User: The target is a Myb-like domain-containing protein from rosids: MARGRSMRAPRMRWTSSLHAQFVHAVELLGGHERATPKSVLELMDVKDLTLAHVKSHLQMFRAHKTTEKPAASPGN
The starting binder is a nanobody: QVQLQESGGGLVQPGGSLRLSCAASGSDISGSYVGWYRQAPGKQREPVAISTARGKTGYAEPVKGRFTISRDNAQNKVYLQMNSLKPEDTAVYYCWLDRLERDEYSWGQGTQVTVSS

Structure prediction before any mutation:
């Protein structure tokens, strides 16, 4: 049996600080349209965070983009 | 709980350099994510640079090749070396620190950088 595929990784809890780190990485990479899941994952450099975790979160973030104000507090 | 204080801002001519410092107190910055944001008059706050707990760095496109983030874990400080400064770099610069394992993050009070002839 293949060593558990990435979709079997432990469920990721997107705490406020983890989400803030994600937003910082996305913004640093030029925003959600330019950032890729791989580039965000590499820049976040968080132990046990997987490509699947980031891909899902980025998809969710993109879907909500029109409801967020630009330049939200840096710490959110 | 960590407190952050920026310093090193000031008035500089285009093409000049400044080194910003961010002193952390109340906790060790080792193992934390740290970085810099800036906010120019009439503009939204934007990221500048990040340093991960494991030593990876990243930069916003407008500052690549000109700015360098670094840290000194022993002195509990984060730095931003800014070279080849342009008027567009005029802003208040904030350091920030994020401790993922504690679900905590902190911002400094900011330091003004003005690039003008």
């Amino acid at each position: 049996m293949a060593r558990g595929r990435s979709m079997r990784a432990p469920r990721m809890r997107w705490t406020s600080s983890l989400h803030a780190q994600f937003v910082h990485a996305v913004e640093l990479l030029g925003g959600h349209e330019r950032a890729t899941p791989k580039s965000v994952l590499e820049l976040m450099d968080v132990k046990d965070l997987t490509l699947a975790h980031v891909k899902s979160h980025l998809q969710m973030f993109r879907a909500h983009k029109t409801t967020e104000k630009p330049a939200a507090s840096p710490g959110n | 709980q960590v407190q952050l204080q920026e310093s090193g801002g000031g008035l500089v001519q285009p093409g000049g350099s400044l080194r910003l410092s961010c002193a952390a107190s109340g906790s060790d910055i080792s193992g934390s994510y740290v970085g810099w944001y800036r906010q120019a008059p009439g503009k939204q706050r934007e990221p500048v640079a990040i340093s991960t707990a494991r030593g990876k760095t990243g930069y916003a496109e407008p500052v690549k090749g000109r700015f360098t983030i670094s840290r000194d874990n022993a002195q509990n400080k984060v730095y931003l070396q800014m070279n080849s400064l342009k008027p567009e770099d005029t802003a208040v610069y904030y350091c920030w620190l994020d401790r993922l394992e504690r679900d905590e993050y902190s911002w400094g009070q900011g330091t003004q950088v003005t690039v003008s002839s």
How does it sit?

Reply: Numbering runs sequentially along each chain. The binder's CDR3 lies along target T15 to H24, its framework meets the helical target residues H24, E27 and L28, and CDR1 and CDR2 reach target E42 to D45. All structures and outcomes here are computed predictions, untested by experiment.

User: What about D98→Y, L100→I and Y105→R together?

Reply: All three original residues touch target S17, D98 through a hydrogen bond, and L100 also meets target L18 and V46. The candidate scores far below its parent, the best design so far. Y98 covers target S17, A20 and Q21, I100 shifts to Q21, and R105 finds no lasting partner. Losing the leucine's packing may contribute, but no mutation is isolated.

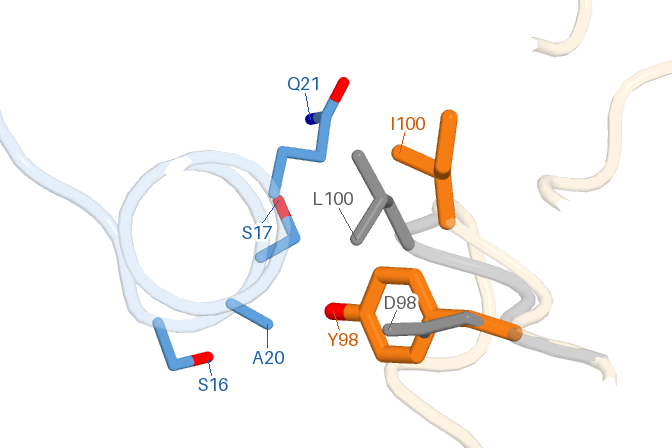
D98→Y and L100→I near target S16, S17, A20 and Q21, with the parent overlaid on the new pose (old side chains gray, new orange, target blue). Only one of the repeated predictions is pictured each time, with dashes for its possible hydrogen bonds; only those that persist from model to model count as bonds in the text.

User: And Y33→L?

Reply: Binder Y33 rests on target Q21 and hydrogen-bonds to the backbone of M44 and D45. Predicted binding is much weaker, and the candidate cannot be placed reliably. Leucine has no polar group, which may matter here.

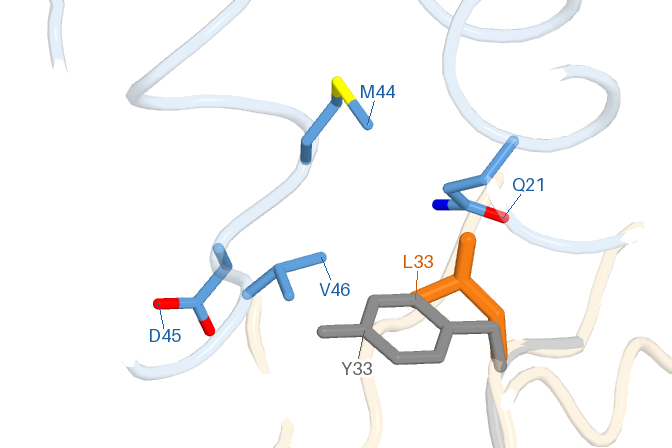
Y33→L overlaid on the parent's pose, with target Q21, M44, D45 and V46.

User: What if Y33→Q comes with L100→D and D103→N?

Reply: Y33 and L100 sit as described, while D103 touches target T15 and bonds to the backbone of S16 and S17. This candidate is predicted to bind far worse. Q33 keeps only target Q21, D100 grazes S17, and N103 bonds to T15 and S16. A charge replacing hydrophobic packing is one plausible cost.

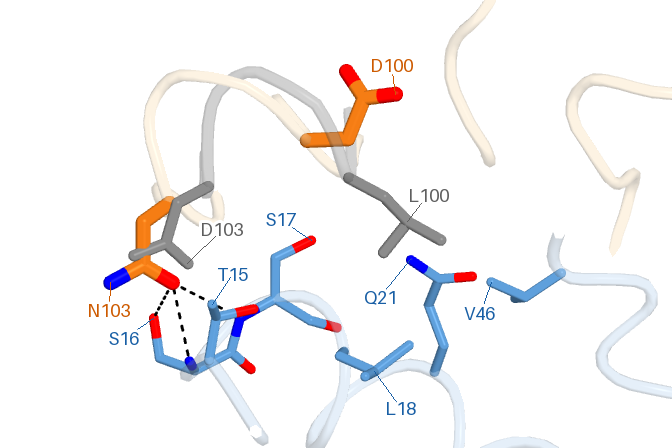
D103→N and L100→D with target T15, S16, S17, L18, Q21 and V46.

User: How about K56→R, T57→A and D98→H?

Reply: K56 bonds to the target's E42 backbone, T57 brushes L43, and D98 bonds to S17. Predicted binding is reduced. R56 adds packing on target E42 and L43, A57 sits free, and H98 adds a bond to Q21. However, binder L100 loses target S17 and L18, so disturbed CDR3 packing may outweigh the gains.

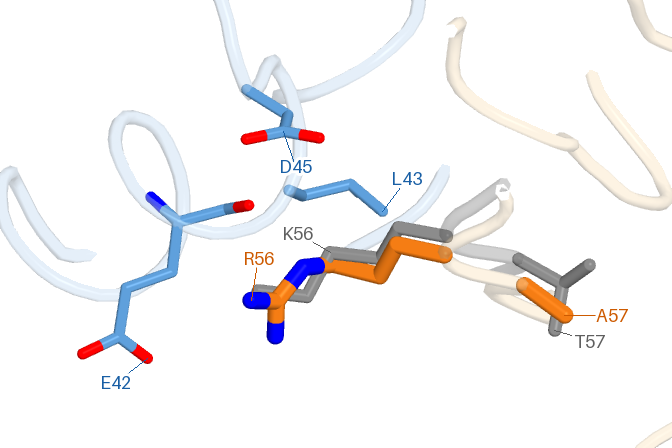
K56→R and T57→A with target E42, L43 and D45.

User: What does I50→W do?

Reply: Binder I50 lies against target L28 and L43. The mutation is predicted to be very harmful, and no dependable pose emerges. Tryptophan is probably too bulky for this space.

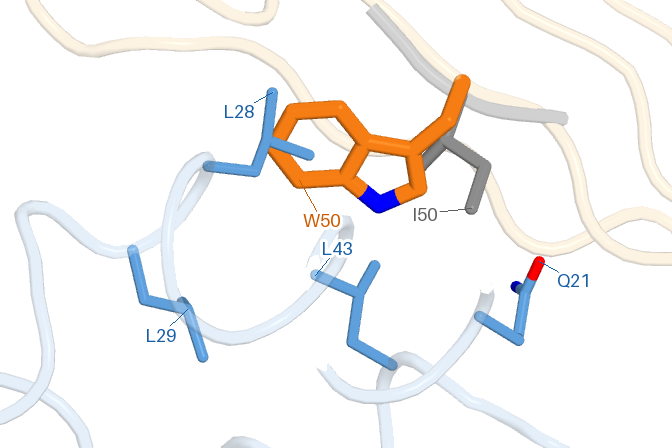
I50→W overlaid on the parent's pose, with target Q21, L28, L29 and L43.

User: And E104→Y?

Reply: E104, in CDR3, only grazes target S17. Predicted binding is improved, making this the parent. Y104 is equally peripheral, while binder I50 trades target L43 for H24 and Y105 leaves S17. These contacts do not clearly explain the gain.

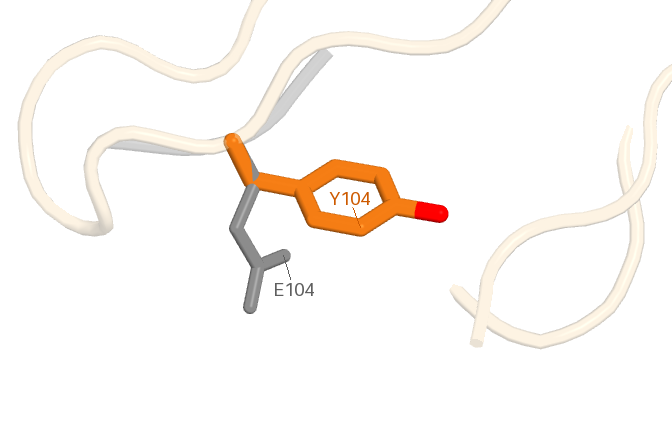
E104→Y, with no target residue near enough to draw.

User: What about D98→L?

Reply: In this parent, D98 touches target S17 without a hydrogen bond. The candidate is predicted to bind better and becomes the parent. L98 spans target S17, A20 and Q21, suggesting that leucine covers this helix face without the cost of burying a charge.

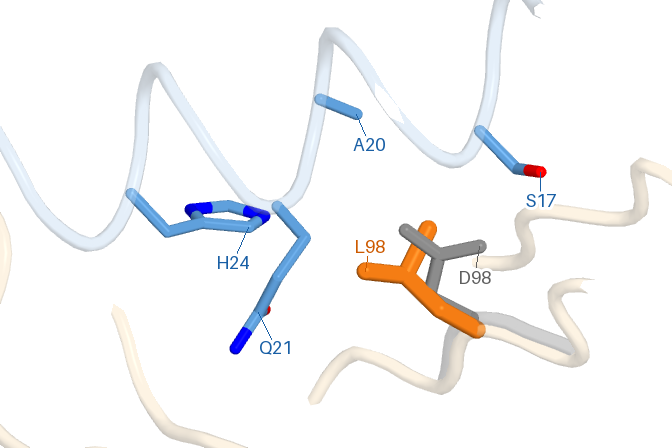
D98→L with target S17, A20, Q21 and H24.

User: How does I50→T fare?

Reply: Binder I50 now contacts target H24 and L28. The candidate scores below the parent. T50 keeps both and bonds to H24, but binder Y37 loses its bond to target E27, and Y33 and R54 lose packing on the target's D45–V46 loop. Those losses may outweigh the new bond in this background.

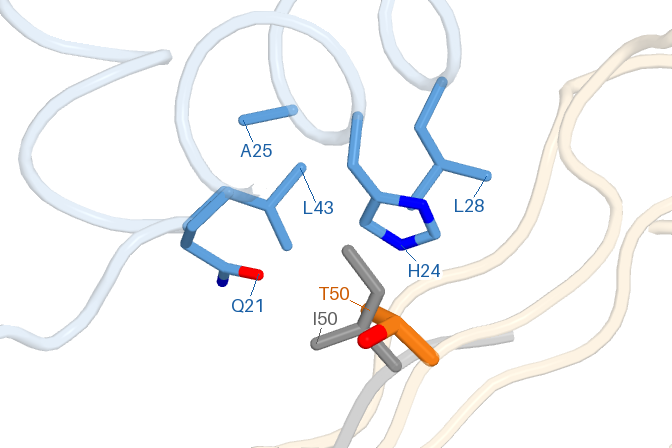
I50→T with target Q21, H24, A25, L28 and L43.

User: And T57→M?

Reply: Binder T57 has no persistent target contact. Predicted binding is essentially unchanged, so the parent stays. Methionine finds no partner either, which probably explains the tolerance.

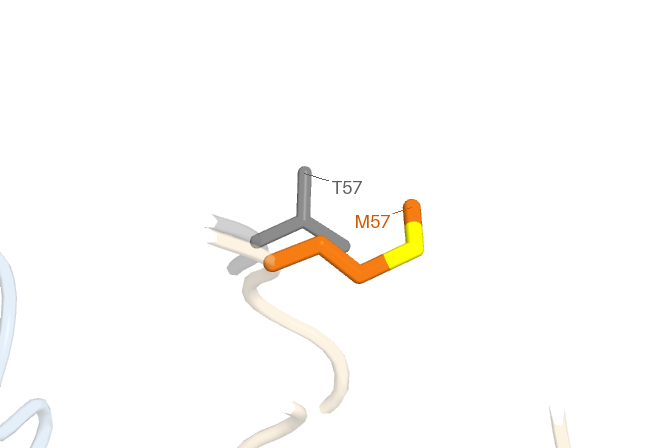
T57→M, with no target residue near enough to draw.

User: What about G55→D?

Reply: G55, in CDR2, skims target D45. The mutation is predicted to be harmless but is not kept. D55 makes no lasting contact, so its charge presumably stays clear of the target's aspartate.

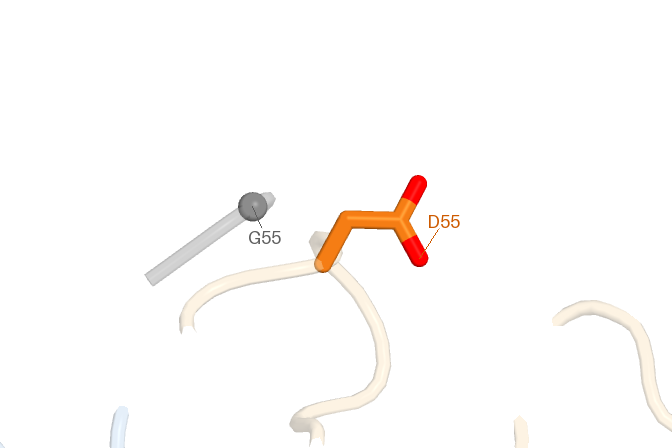
G55→D, with no target residue within drawing range.

User: What does D103→G do?

Reply: D103 touches target T15 and bonds to the S16 and S17 backbone and the S17 side chain. Predicted binding is greatly reduced. Glycine holds none of these contacts. The carboxylate likely caps the start of the target helix, where backbone NH groups lack partners.

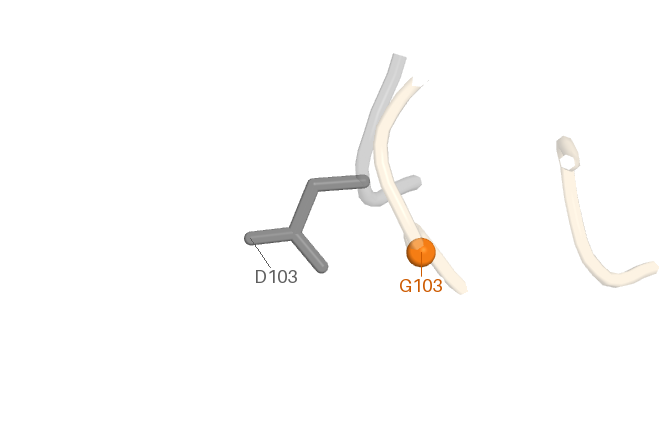
D103→G, with the parent overlaid on the new pose and no target residue drawn.

User: How about Y33→T, I50→T and Y105→E together?

Reply: Y33 touches target Q21, D45 and V46 and bonds to the D45 backbone. I50 meets target H24 and L28, and Y105 lies on A20 and H24, bonding to the latter. Predicted binding is stronger, and all three mutations enter the parent. T33 bonds to target Q21, T50 keeps its packing and bonds to H24, and E105 grazes A20. Since I50→T alone scores lower, its effect may depend on its companions, or they may outweigh its cost.

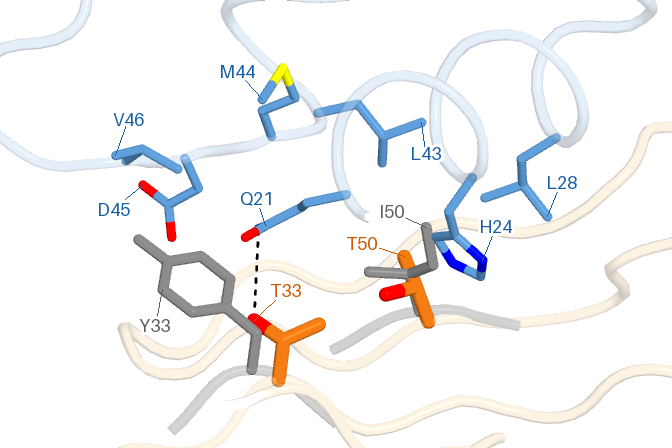
I50→T and Y33→T with target Q21, H24, L28, L43, M44, D45 and V46.

User: And K56→R alone?

Reply: Binder K56 lies across target E42, L43 and D45. The candidate scores about level with the parent, which stays. Arginine keeps that packing and adds a bond to the E42 backbone, so either long, positive side chain seems to suit this acidic patch.

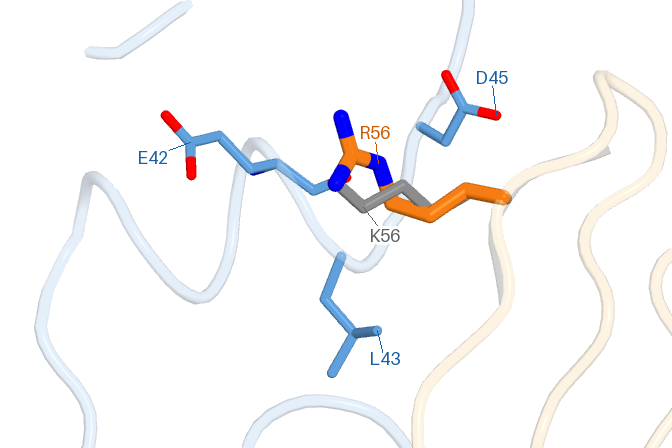
K56→R with target E42, L43 and D45.

User: What about W96→S?

Reply: W96, in CDR3, presses against target H24. The mutation is predicted to be harmful. Serine loses that contact, probably being too small to replace the broad ring.

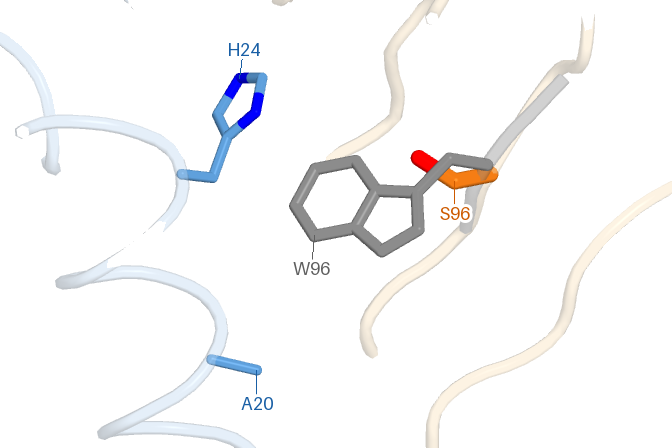
W96→S with target A20 and H24.

User: How does L98→I fare?

Reply: L98 covers target S17, A20 and Q21. Predicted binding is about unchanged, and leucine stays. Isoleucine reaches only S17, but new packing by binder P47, T50 and W96 may compensate.

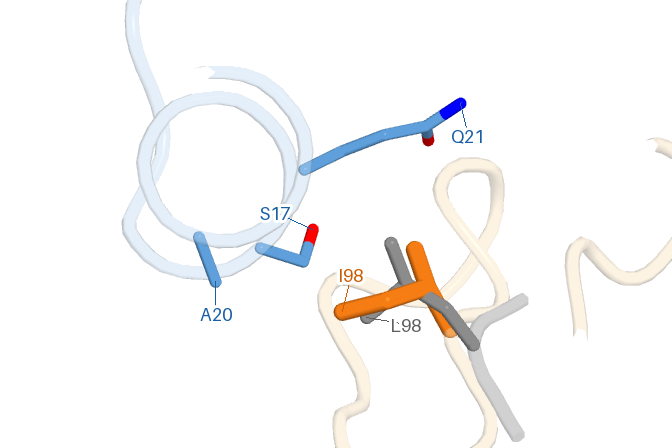
L98→I with target S17, A20 and Q21.

User: And E105→D?

Reply: E105 just brushes target A20. The mutation is predicted to be harmless and is not carried forward. D105 is similarly marginal, so the acid's length seems unimportant, although binder L98 loses its A20 contact.

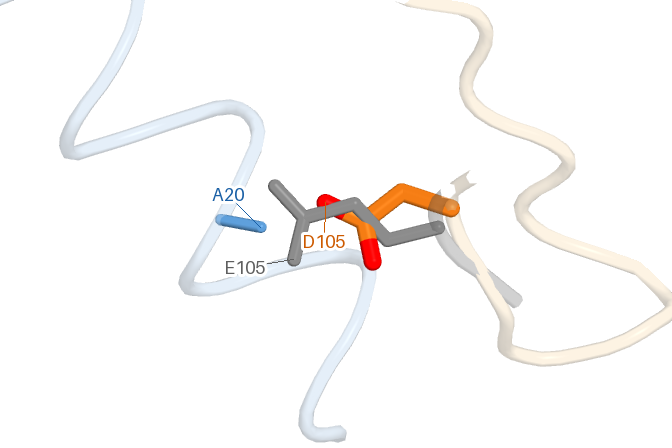
E105→D with target A20.

User: What about G55→Y, G58→V and R99→L?

Reply: The existing contacts are faint: G55 with target D45, G58 with L28 and L43, and R99 with S17. This candidate is predicted to bind worse. V58 settles against target L28 and L43, while Y55 and L99 gain nothing. Binder T50 loses target L28 and R54 loses K47. Valine may displace its neighbor, though the three effects cannot be separated.

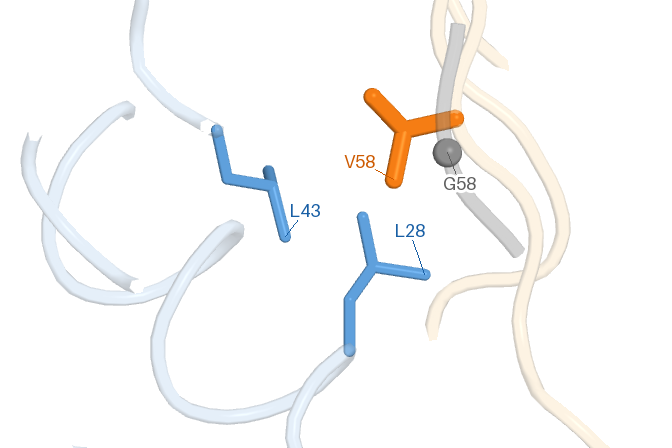
G58→V with target L28 and L43.

User: And Y59→K?

Reply: Binder Y59 lightly touches target L28. The candidate scores about the same as the parent, which stays. Lysine also only grazes L28, suggesting this position contributes little.

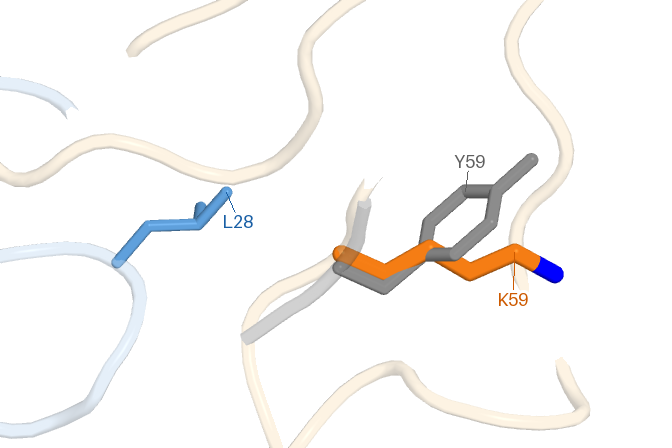
Y59→K with target L28.

User: Which design is best overall?

Reply: It carries Y33→T, I50→T, D98→L, E104→Y and Y105→E: QVQLQESGGGLVQPGGSLRLSCAASGSDISGSTVGWYRQAPGKQREPVATSTARGKTGYAEPVKGRFTISRDNAQNKVYLQMNSLKPEDTAVYYCWLLRLERDYESWGQGTQVTVSS
It is predicted to bind far better than the start, with a confidently modelled interface.

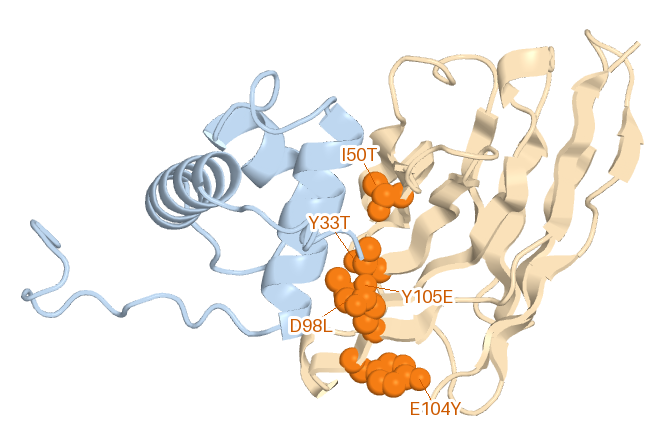
The final complex, with the target pale blue, the binder pale orange and side chains that differ from the start as orange spheres.

User: What does this target want from a binder?

Reply: Along the target helix, the predictions favor binder D103 bonding to S16 and S17, a branched hydrophobic residue at binder 98, and the W96 ring against H24. Binder L100 covers target L18 and V46, though it is only mutated alongside other positions. Small polar T33 and T50, bonding to target Q21 and H24, are favored as a set with an acid at binder 105.

The target's acidic E42–D45 stretch accepts lysine or arginine at binder 56. Binder T52 and R54 engage target D45, and binder Y37 and P47 meet the helix, but no candidate varies them. Tyrosine is favored at binder 104 for unclear reasons, while 55, 57 and 59 tolerate the single mutations tried.

The predictions argue against tryptophan at binder 50, leucine at 33, and stripping away the side chain of W96 or D103.